The target is a methyltransferase type 11 domain-containing protein, or possibly one domain of it: MSEKRMSIQNNRNTAAAKAEAAYDPSMLNGTPRLDQSSVLAAYARWAPFYDFVFSRSFGFGRLFGLARRNALAHINARQGSLLEIGVGTGVALGDYARHLQVTGIDLSPEMLRVARKKVRDEGLTHVVDLLEMDASRLTFADGTFDTAATMFTITVVPHPEAVMAEIERVLKPGGEALIVSHFASERGWRHGLETLMTPLTSRLGWRPDFPVARLLDRPGLRHLETRSLDPFGVFSMVRLQRV

The starting binder is a nanobody: QVQLVESGGGPVEAGGSLRLSCAASGRTSSIYSMAWFRQAPGKEREFLSVLRKSFDDASIADSVKGRFTMSRDPAKITVYLQMNGLKPEDTAVYYCAAITNKYSGRLLDPSAYSDWGQGTQVTVSS

This is the structural model for those sequences.
Amino acid sequence: MSEKRMSIQNNRNTAAAKAEAAYDPSMLNGTPRLDQSSVLAAYARWAPFYDFVFSRSFGFGRLFGLARRNALAHINARQGSLLEIGVGTGVALGDYARHLQVTGIDLSPEMLRVARKKVRDEGLTHVVDLLEMDASRLTFADGTFDTAATMFTITVVPHPEAVMAEIERVLKPGGEALIVSHFASERGWRHGLETLMTPLTSRLGWRPDFPVARLLDRPGLRHLETRSLDPFGVFSMVRLQRV
Amino acid sequence: QVQLVESGGGPVEAGGSLRLSCAASGRTSSIYSMAWFRQAPGKEREFLSVLRKSFDDASIADSVKGRFTMSRDPAKITVYLQMNGLKPEDTAVYYCAAITNKYSGRLLDPSAYSDWGQGTQVTVSS
């Protein structure tokens, strides 16, 4: 992966994301975050609390898995063609219902090599293909998919609005986008915790301060629901429908 | 539209080998996957193998794994089915198929394939 994507390798299970409240239009031109040095300094200050609170023995591995399982329950109830954006090493591929026709994309050739091996070794014939592709510039024709799903990815891409535009384009009318990630809360103790956690999670590419509203300002995608996927409200699914 | 032409079939003794070829022509850039099927008399078409556009290796049906392999010529739009250890039960018409429709249908299901060759007969004598 080029240095333009920061040093964090794709950590599908821990890679919630990189985002911040946008107030500078230059971030829309693909430039890095406004202030990498402040992110690194904040990380150093808060890293012990992050490691303590989110240790893997009680922690986010189980929350990621629970969130994924709950999202898969909805996805598997749908029919037709599915695009998975950010397929990574293919953790979800074996869990998609076999009546779906699944296409996956990722930018990492190394992740795709692992995912393709999984597809071959496990005989996953519902997986149509796994393609190296930038989600902000999809090569699929308009109206190709019944469902587009992205899990733990939208908050780490440099241009989430461009990705949403491509999702809108490739969905059939009436098709659904399902976006699973951590999104910033606006109030309550969770907001305070998320504000404190933002410096801690930036090293992993996760942005607990990513507002869901960034996904919703599109007249071509009707917001159907935002639903919590775990008991603590850490992960949500945003469902959108192509008009 | 693509055109698919199989070749390399014919009679072979049990235990022998054959290599089938399938050459694609026409709008070959629209091909997403290529597959081999076979159909014995009175039976439905049986999935044998599929090679997805972005994959280096084919997926092979369990019934022929270890005996059949599928490969592709990277310089041409040609796929091959190498069949070793042939048995009389392998006697069938062998078909090459392609998916050029956008991401529909299951790869095991013949109905997912939009383009088919005319088939080549393989006859395995005992």
């Amino acid at each position: 992966m080029s240095e333009k994507r920061m040093s964090i390798q794709n950590n599908r299970n821990t890679a919630a994301a990189k985002a911040e409240a946008a107030y500078d239009p230059s971030m829309l031109n693909g430039t890095p975050r406004l202030d990498q040095s402040s992110v690194l300094a904040a990380y150093a200050r808060w890293a012990p609390f992050y490691d303590f609170v989110f240790s893997r023995s009680f922690g986010f591995g189980r929350l990621f898995g629970l969130a994924r399982r709950n999202a898969l329950a909805h996805i598997n109830a749908r029919q037709g063609s599915l695009l998975e954006i950010g397929v990574g090493t293919g953790v979800a591929l074996g869990d998609y219902a076999r009546h779906l026709q699944v296409t996956g994309i990722d930018l990492s050739p190394e992740m795709l090599r692992v995912a393709r091996k999984k597809v071959r070794d496990e005989g996953l014939t519902h997986v149509v293909d796994l393609l190296e592709m930038d989600a902000s510039r999809l090569t699929f024709a308009d109206g190709t998919f019944d469902t587009a799903a992205t899990m733990f990815t939208i908050t780490v891409v440099p241009h989430p609005e461009a990705v949403m535009a491509e999702i809108e384009r490739v969905l059939k009318p009436g098709g659904e986008a399902l976006i699973v990630s951590h999104f910033a809360s606006e109030r309550g103790w969770r907001h305070g915790l998320e504000t404190l956690m933002t410096p801690l999670t930036s090293r992993l590419g996760w942005r607990p301060d990513f507002p869901v509203a960034r996904l919703l300002d599109r007249p071509g995608l009707r917001h159907l629901e935002t639903r919590s996927l775990d008991p603590f409200g850490v992960f949500s699914m945003v469902r959108l429908q192509r008009v | 539209q693509v055109q698919l032409v199989e070749s390399g079939g014919g009679p072979v003794e049990a235990g022998g080998s054959l290599r089938l070829s399938c050459a694609a022509s026409g709008r070959t850039s629209s091909i997403y996957s290529m597959a081999w099927f076979r159909q014995a008399p009175g039976k439905e078409r049986e999935f044998l193998s599929v090679l997805r556009k972005s994959f280096d290796d084919a997926s092979i049906a369990d019934s022929v794994k270890g005996r059949f392999t599928m490969s592709r010529d990277p310089a041409k739009i040609t796929v091959y089915l190498q069949m070793n250890g042939l048995k009389p039960e392998d006697t069938a018409v062998y078909y090459c198929a392609a998916i050029t429709n956008k991401y529909s249908g299951r790869l095991l299901d013949p109905s997912a394939y939009s383009d088919w060759g005319q088939g080549t007969q393989v006859t395995v004598s005992s």

The site takes in a target helix bearing Arg116, Val119 and Arg120, a loop from Leu124 to Val128, the strand from Asp129 to Leu131, and nearby Gln101. The nanobody meets it mainly through its CDR2 and CDR3 loops. Numbering is sequential along each chain and follows no antibody scheme. Nobody measured binding here: every structure and outcome is computed.

Problem 1. The binder's CDR2 residue Ser54 hydrogen-bonds to the target's Arg116 and Asp129 through both side chain and backbone, and also to the backbone of Leu130. Is Ser54Gly worth synthesizing for tighter binding?

Solution. No, it is predicted to bind far worse, and no reliable pose emerges. Glycine lacks the hydroxyl that probably ties the target's helix and strand to CDR2.

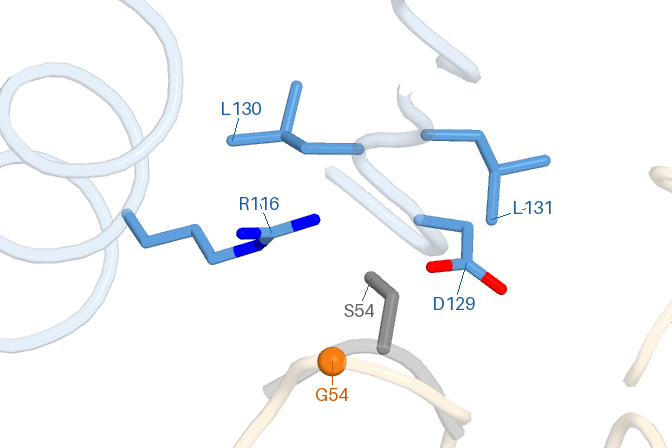
Ser54Gly beside the target's Arg116, Asp129 and Leu130, with the old side chain in gray, the new residue in orange and target residues in blue. Only one of the repeated predictions is pictured each time, with dashes for its possible hydrogen bonds; the text goes by what most predictions agree on, which may be fewer bonds.

Problem 2. In CDR3, Leu107 makes a backbone-to-backbone hydrogen bond with the target's Thr125. Would swapping the best design so far for Leu107Gly improve our hit?

Solution. No, it is a large predicted setback, with the binder's placement left uncertain. Glycine could form the same bond, so leucine's side chain may help hold the loop in position.

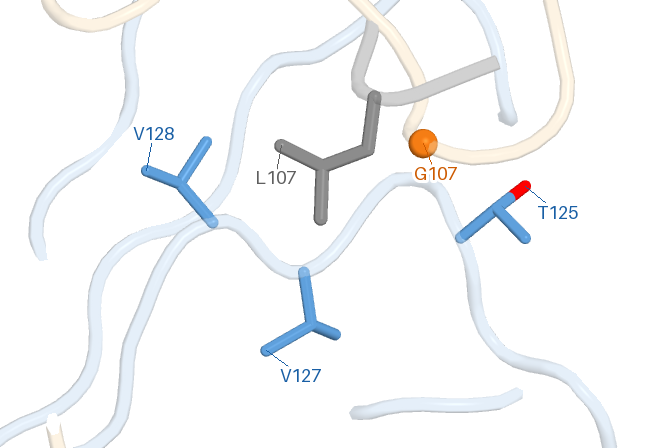
Leu107Gly near the target's Thr125, Val127 and Val128.

Problem 3. Arg106 in CDR3 only grazes the target's Arg98, Gln101 and Thr125. Could Arg106Trp cost the binder some grip?

Solution. Yes, the modelled grip loosens sharply, and no dependable complex forms. A broad, rigid ring may fit this polar edge less well than a flexible arginine.

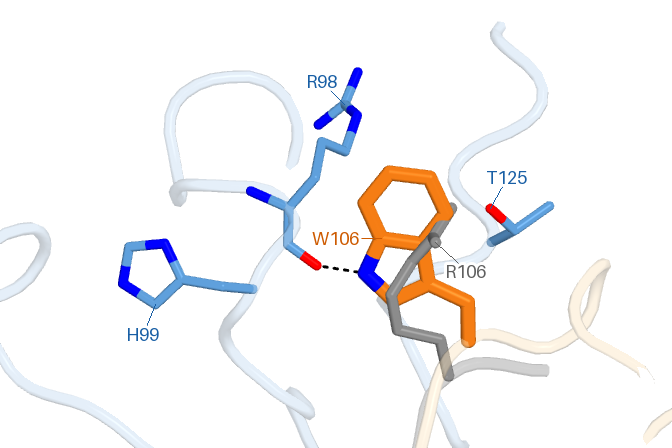
Arg106Trp with the target's Arg98, His99 and Thr125.

Problem 4. Ser54 in CDR2 bonds to the target's Arg116, Asp129 and Leu130. Is Ser54Asn neutral for binding?

Solution. No, it is predicted to be highly detrimental, and the pose is unresolved. Asparagine can hydrogen-bond, but its longer reach probably misplaces the bonding atoms.

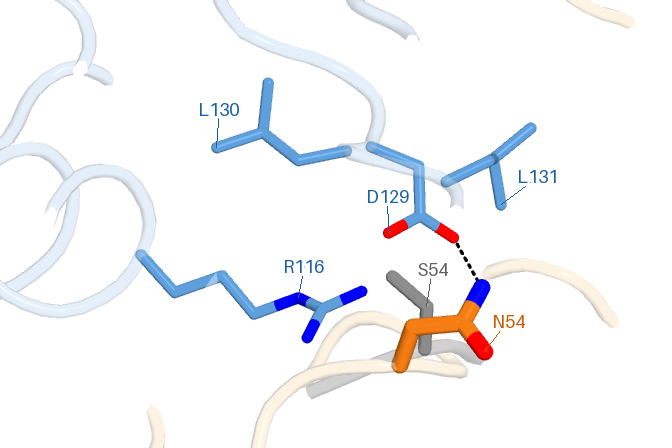
Ser54Asn among the target's Arg116, Asp129, Leu130 and Leu131.

Problem 5. Gly105 in CDR3 lightly brushes the target's Gln101. Does Gly105Asn help or hurt?

Solution. It hurts badly in the prediction, which finds no convincing arrangement. There may be no room for a side chain, or the loop may need a backbone bend that glycine adopts most easily.

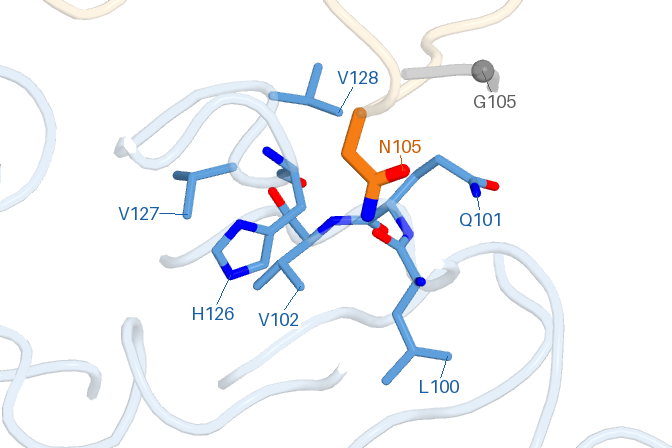
Gly105Asn laid onto the earlier design's pose, near the target's Gln101, His126 and Val128.

Problem 6. The backbone of Leu107 in CDR3 pairs with that of the target's Thr125. Does Leu107Ile merit synthesis as a tighter binder?

Solution. No, expect much weaker binding, with no trustworthy pose. Isoleucine matches leucine in size and greasiness but branches closer to the backbone, which suggests that shape matters here.

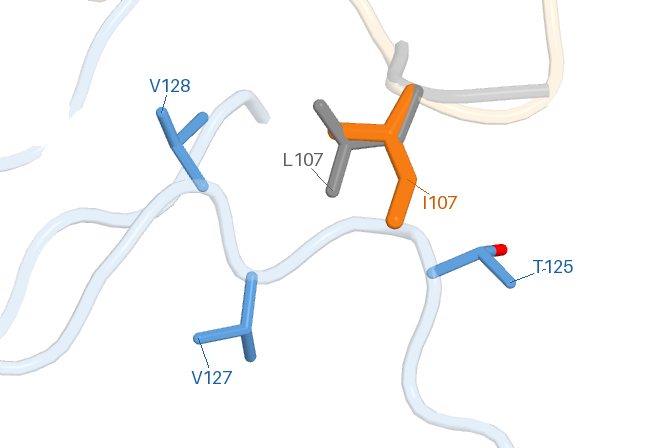
Leu107Ile beside the target's Thr125, Val127 and Val128.

Problem 7. Gly105 in CDR3 makes only glancing contact with the target's Gln101. Would Gly105Ile improve on the best design so far?

Solution. No, the computed setback is large, and the docking is uncertain. With polar and nonpolar replacements both faring poorly, the likely trouble is having a side chain at all.

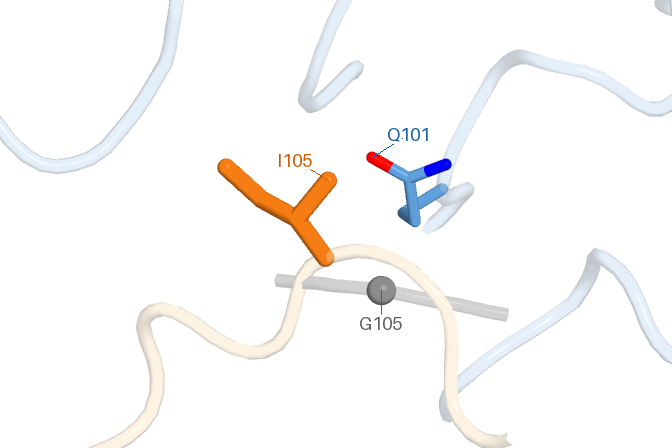
Gly105Ile next to the target's Gln101.

Problem 8. Arg52 in CDR2 hydrogen-bonds to the target's backbone at Leu124, Val127 and Val128, and rests against Val128 and Asp129. Could Arg52Met loosen the binder's hold?

Solution. Yes, the predicted hold is far weaker, and no clear binding mode remains. Methionine is long and flexible too, but it cannot donate hydrogen bonds to backbone carbonyls, which is probably how arginine anchors this loop.

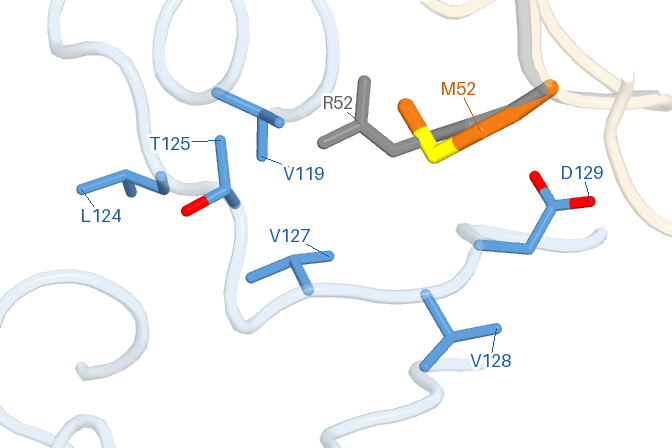
Arg52Met laid onto the earlier design's pose, with the target's Leu124, Val127, Val128 and Asp129.

Problem 9. Leu108 in CDR3 leans on the target's Thr125. Does Leu108Ser leave binding unchanged?

Solution. No, it is predicted to be beneficial, and it is carried forward in the best design so far. Ser108 still lies against Thr125 and now hydrogen-bonds to it, so a small polar partner seems to suit this threonine. Elsewhere, the binder's Arg106 settles against His126 and Leu107 against Val128. The gain comes even though the binder's Asp57 loses its salt bridge to Arg120 and Tyr103 loses contact with the target's Thr103.

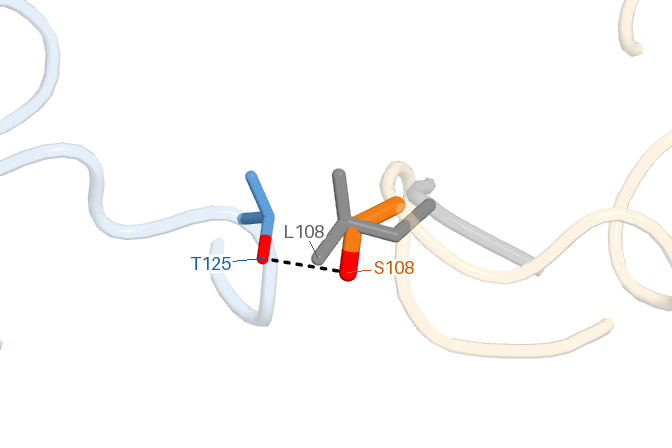
Leu108Ser beside the target's Thr125.

Problem 10. Leu107 in CDR3 now nestles against the target's Thr125 and Val128 while keeping its backbone bond to Thr125. Is Leu107Ser a help or a hindrance?

Solution. It is a severe hindrance to predicted binding, leaving the pose in doubt. Serine is probably too small and polar to replace leucine against the valine.

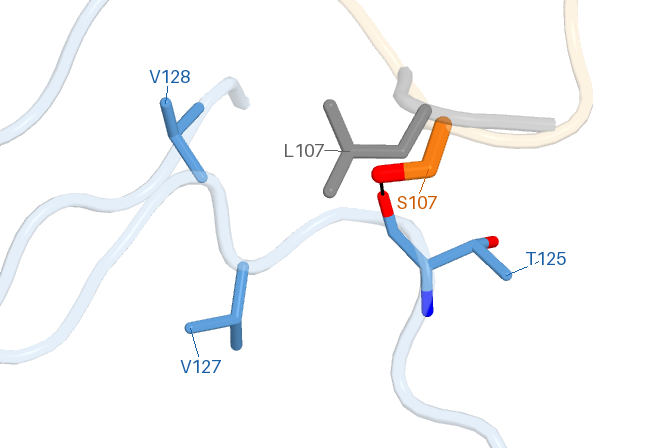
Leu107Ser facing the target's Thr125, Val127 and Val128.

Problem 11. Tyr32 in CDR1 just reaches the target's Asp129. Is Tyr32Arg worth making for tighter binding?

Solution. Yes, it is predicted to bind far better, and it joins Leu108Ser in the best design so far. Arg32 itself makes no lasting contact with the target, but the binder's Asp57 regains its salt bridge to Arg120 and Tyr103 comes to rest on Gln101. A positive charge near Asp129 may be favorable, though the contacts do not fully explain so large a gain.

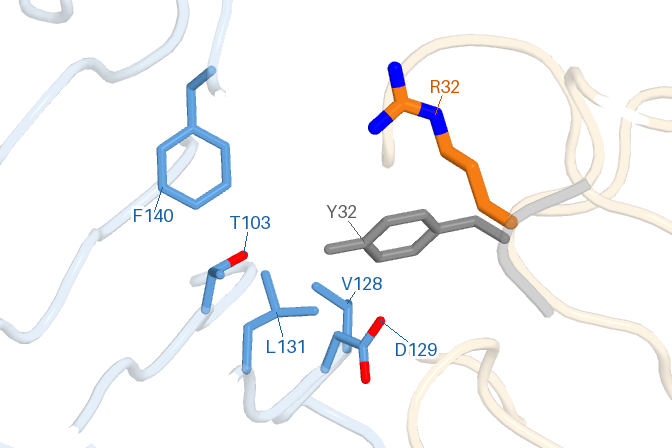
Tyr32Arg with the target's Val128, Asp129, Leu131 and Phe140.

Problem 12. Leu107 in CDR3 sits against the target's Val128 and shares a backbone bond with Thr125. Would switching to Leu107Phe give us a better hit?

Solution. No, it is a major predicted step back, without a credible pose. The ring may be too bulky. Smaller, differently branched and larger residues have all done poorly, pointing to a close fit for leucine.

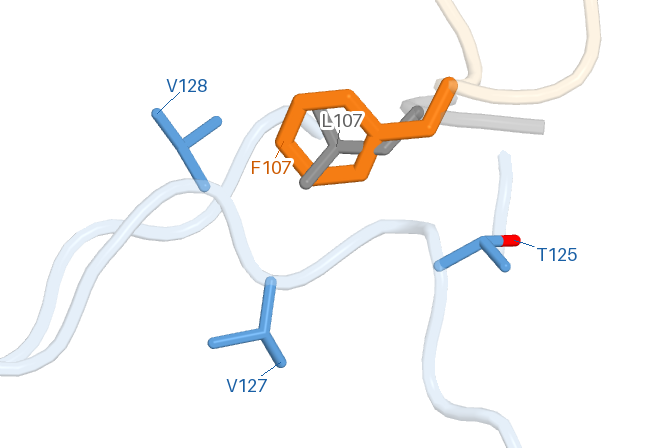
Leu107Phe near the target's Thr125, Val127 and Val128.

Problem 13. The hydroxyl of Ser54 in CDR2 now bonds to the target's Asp129 and the Leu130 backbone, while its own backbone bonds to Arg116 and Asp129. Could Ser54Leu weaken the grip?

Solution. Yes, the computed grip weakens greatly, and the binder finds no assured position. Leucine removes the hydroxyl and probably crowds a tight, polar spot.

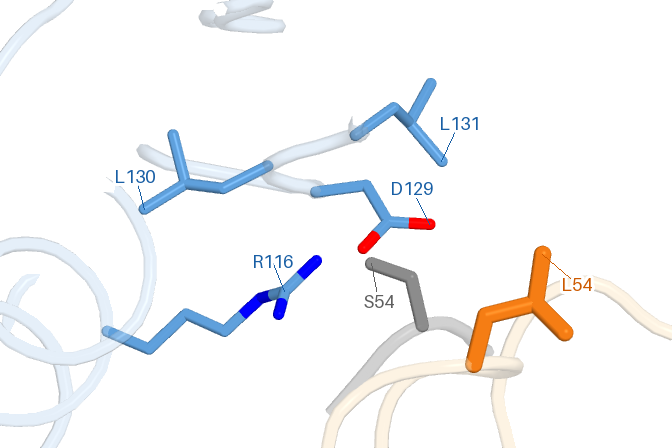
Ser54Leu laid onto the earlier design's pose, among the target's Arg116, Asp129, Leu130 and Leu131.

Problem 14. Ser54 in CDR2 links the target's Arg116, Asp129 and Leu130 through hydrogen bonds. Is Ser54Thr a neutral substitution?

Solution. No, it is strongly detrimental in the prediction. Thr54 still bonds to the same residues and presses against Asp129 and Leu131, but its backbone bond to Asp129 is gone.

Other contacts rearrange. The binder's Arg32 gains a salt bridge to Asp129, Arg52 trades packing on Val128 for a bond to its backbone, Phe55 leaves Asp129, and Tyr103 shifts from Gln101 to the target's Thr103. The extra methyl may nudge CDR2 out of place, although these mixed changes do not clearly account for the size of the loss.

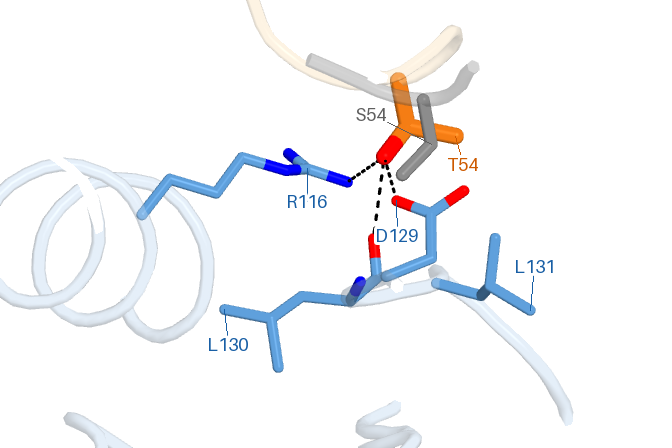
Ser54Thr with the target's Arg116, Asp129, Leu130 and Leu131.

Problem 15. Tyr103 in CDR3 lies across the target's Gln101 and Val128. Does Tyr103Gly help binding or hurt it?

Solution. It hurts predicted binding greatly. Gly103 keeps no consistent contact with the target, and new packing by the binder's Arg106 on Arg98 and Leu107 on Thr125 does not compensate. The ring likely provides a broad surface that glycine cannot.

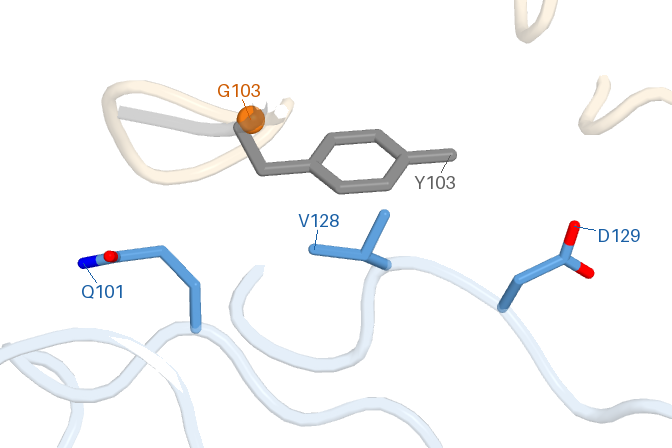
Tyr103Gly near the target's Gln101, Val128 and Asp129.

Problem 16. Lys53 in CDR2 skims the target's Asp129. Should we synthesize Lys53Arg to get tighter binding?

Solution. Probably not, since predicted binding is about the same, and the substitution is not kept. Arg53 is just as marginal a neighbor of Asp129, so exchanging one positive side chain for another seems to matter little.

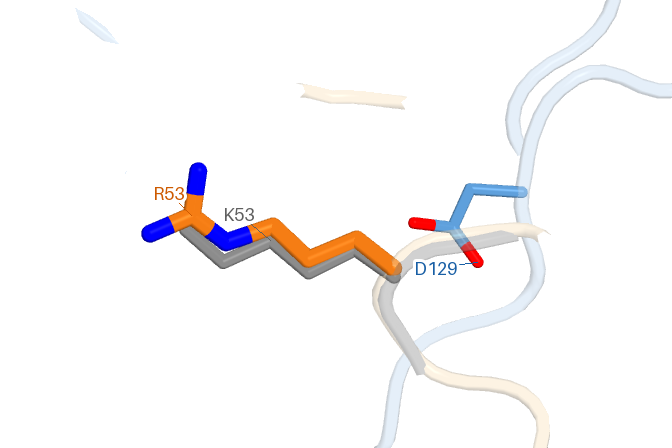
Lys53Arg beside the target's Asp129.

Problem 17. Asp57 in CDR2 lies against the target's Arg120 and forms a salt bridge with it. Would replacing the best design so far with Asp57Tyr be an improvement?

Solution. No, it is a predicted setback. Tyr57 still touches Arg120 but has no charge to pair with it. The binder also loses the packing of Arg52 on Val128, Phe55 on Asp129 and Tyr103 on Gln101, which suggests that the acid helps seat the wider interface.

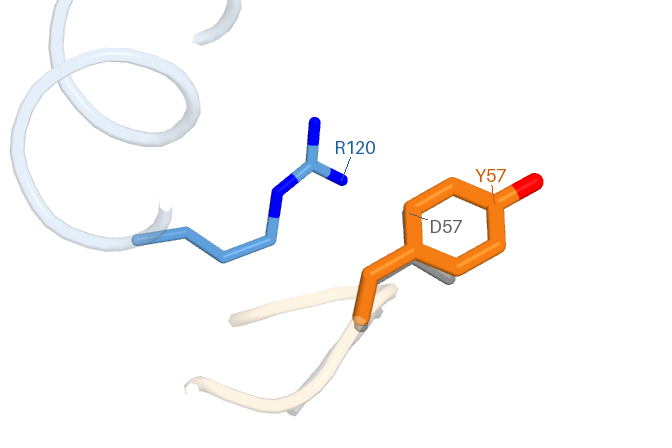
Asp57Tyr next to the target's Arg120.

The best design overall is Tyr32Arg+Leu108Ser, which has a confidently modelled interface and is predicted to bind far better than the start: QVQLVESGGGPVEAGGSLRLSCAASGRTSSIRSMAWFRQAPGKEREFLSVLRKSFDDASIADSVKGRFTMSRDPAKITVYLQMNGLKPEDTAVYYCAAITNKYSGRLSDPSAYSDWGQGTQVTVSS

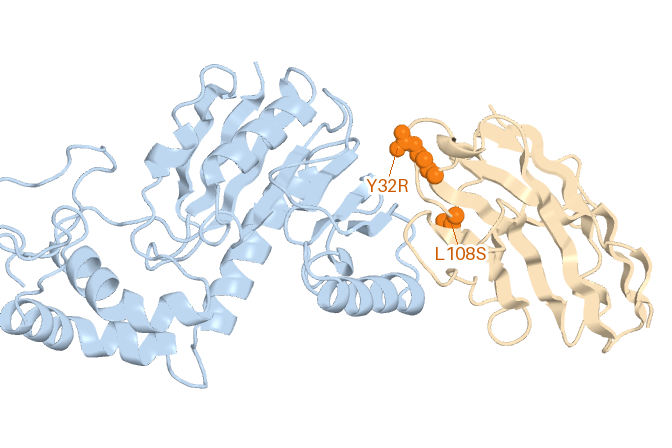
The whole final complex, with the target in pale blue, the binder in pale orange and the side chains that differ from the start as orange spheres.

On this target, the predictions favor a CDR2 rich in precisely placed polar contacts. Arg52 donates hydrogen bonds to the target's loop backbone at Leu124 and Val127, Ser54 fits among Arg116, Asp129 and Leu130, and acidic Asp57 pairs with Arg120. Phe55 spreads over the target's helix and strand, though no round tests it.

In CDR3, they favor the ring of Tyr103 over the target's Gln101 and Val128, glycine at 105, flexible Arg106 beside His126, leucine at 107 against Val128, and a small hydroxyl at 108 for Thr125. In CDR1, arginine is preferred to tyrosine at 32, apparently for indirect reasons, while CDR2 position 53 accepts lysine or arginine.

The predictions argue against removing the charge at binder positions 52 or 57, stripping the ring from 103, adding a side chain at 105, or putting tryptophan at 106. They also discourage even close substitutes for Ser54 and Leu107, where exact size and shape appear to count as much as chemistry.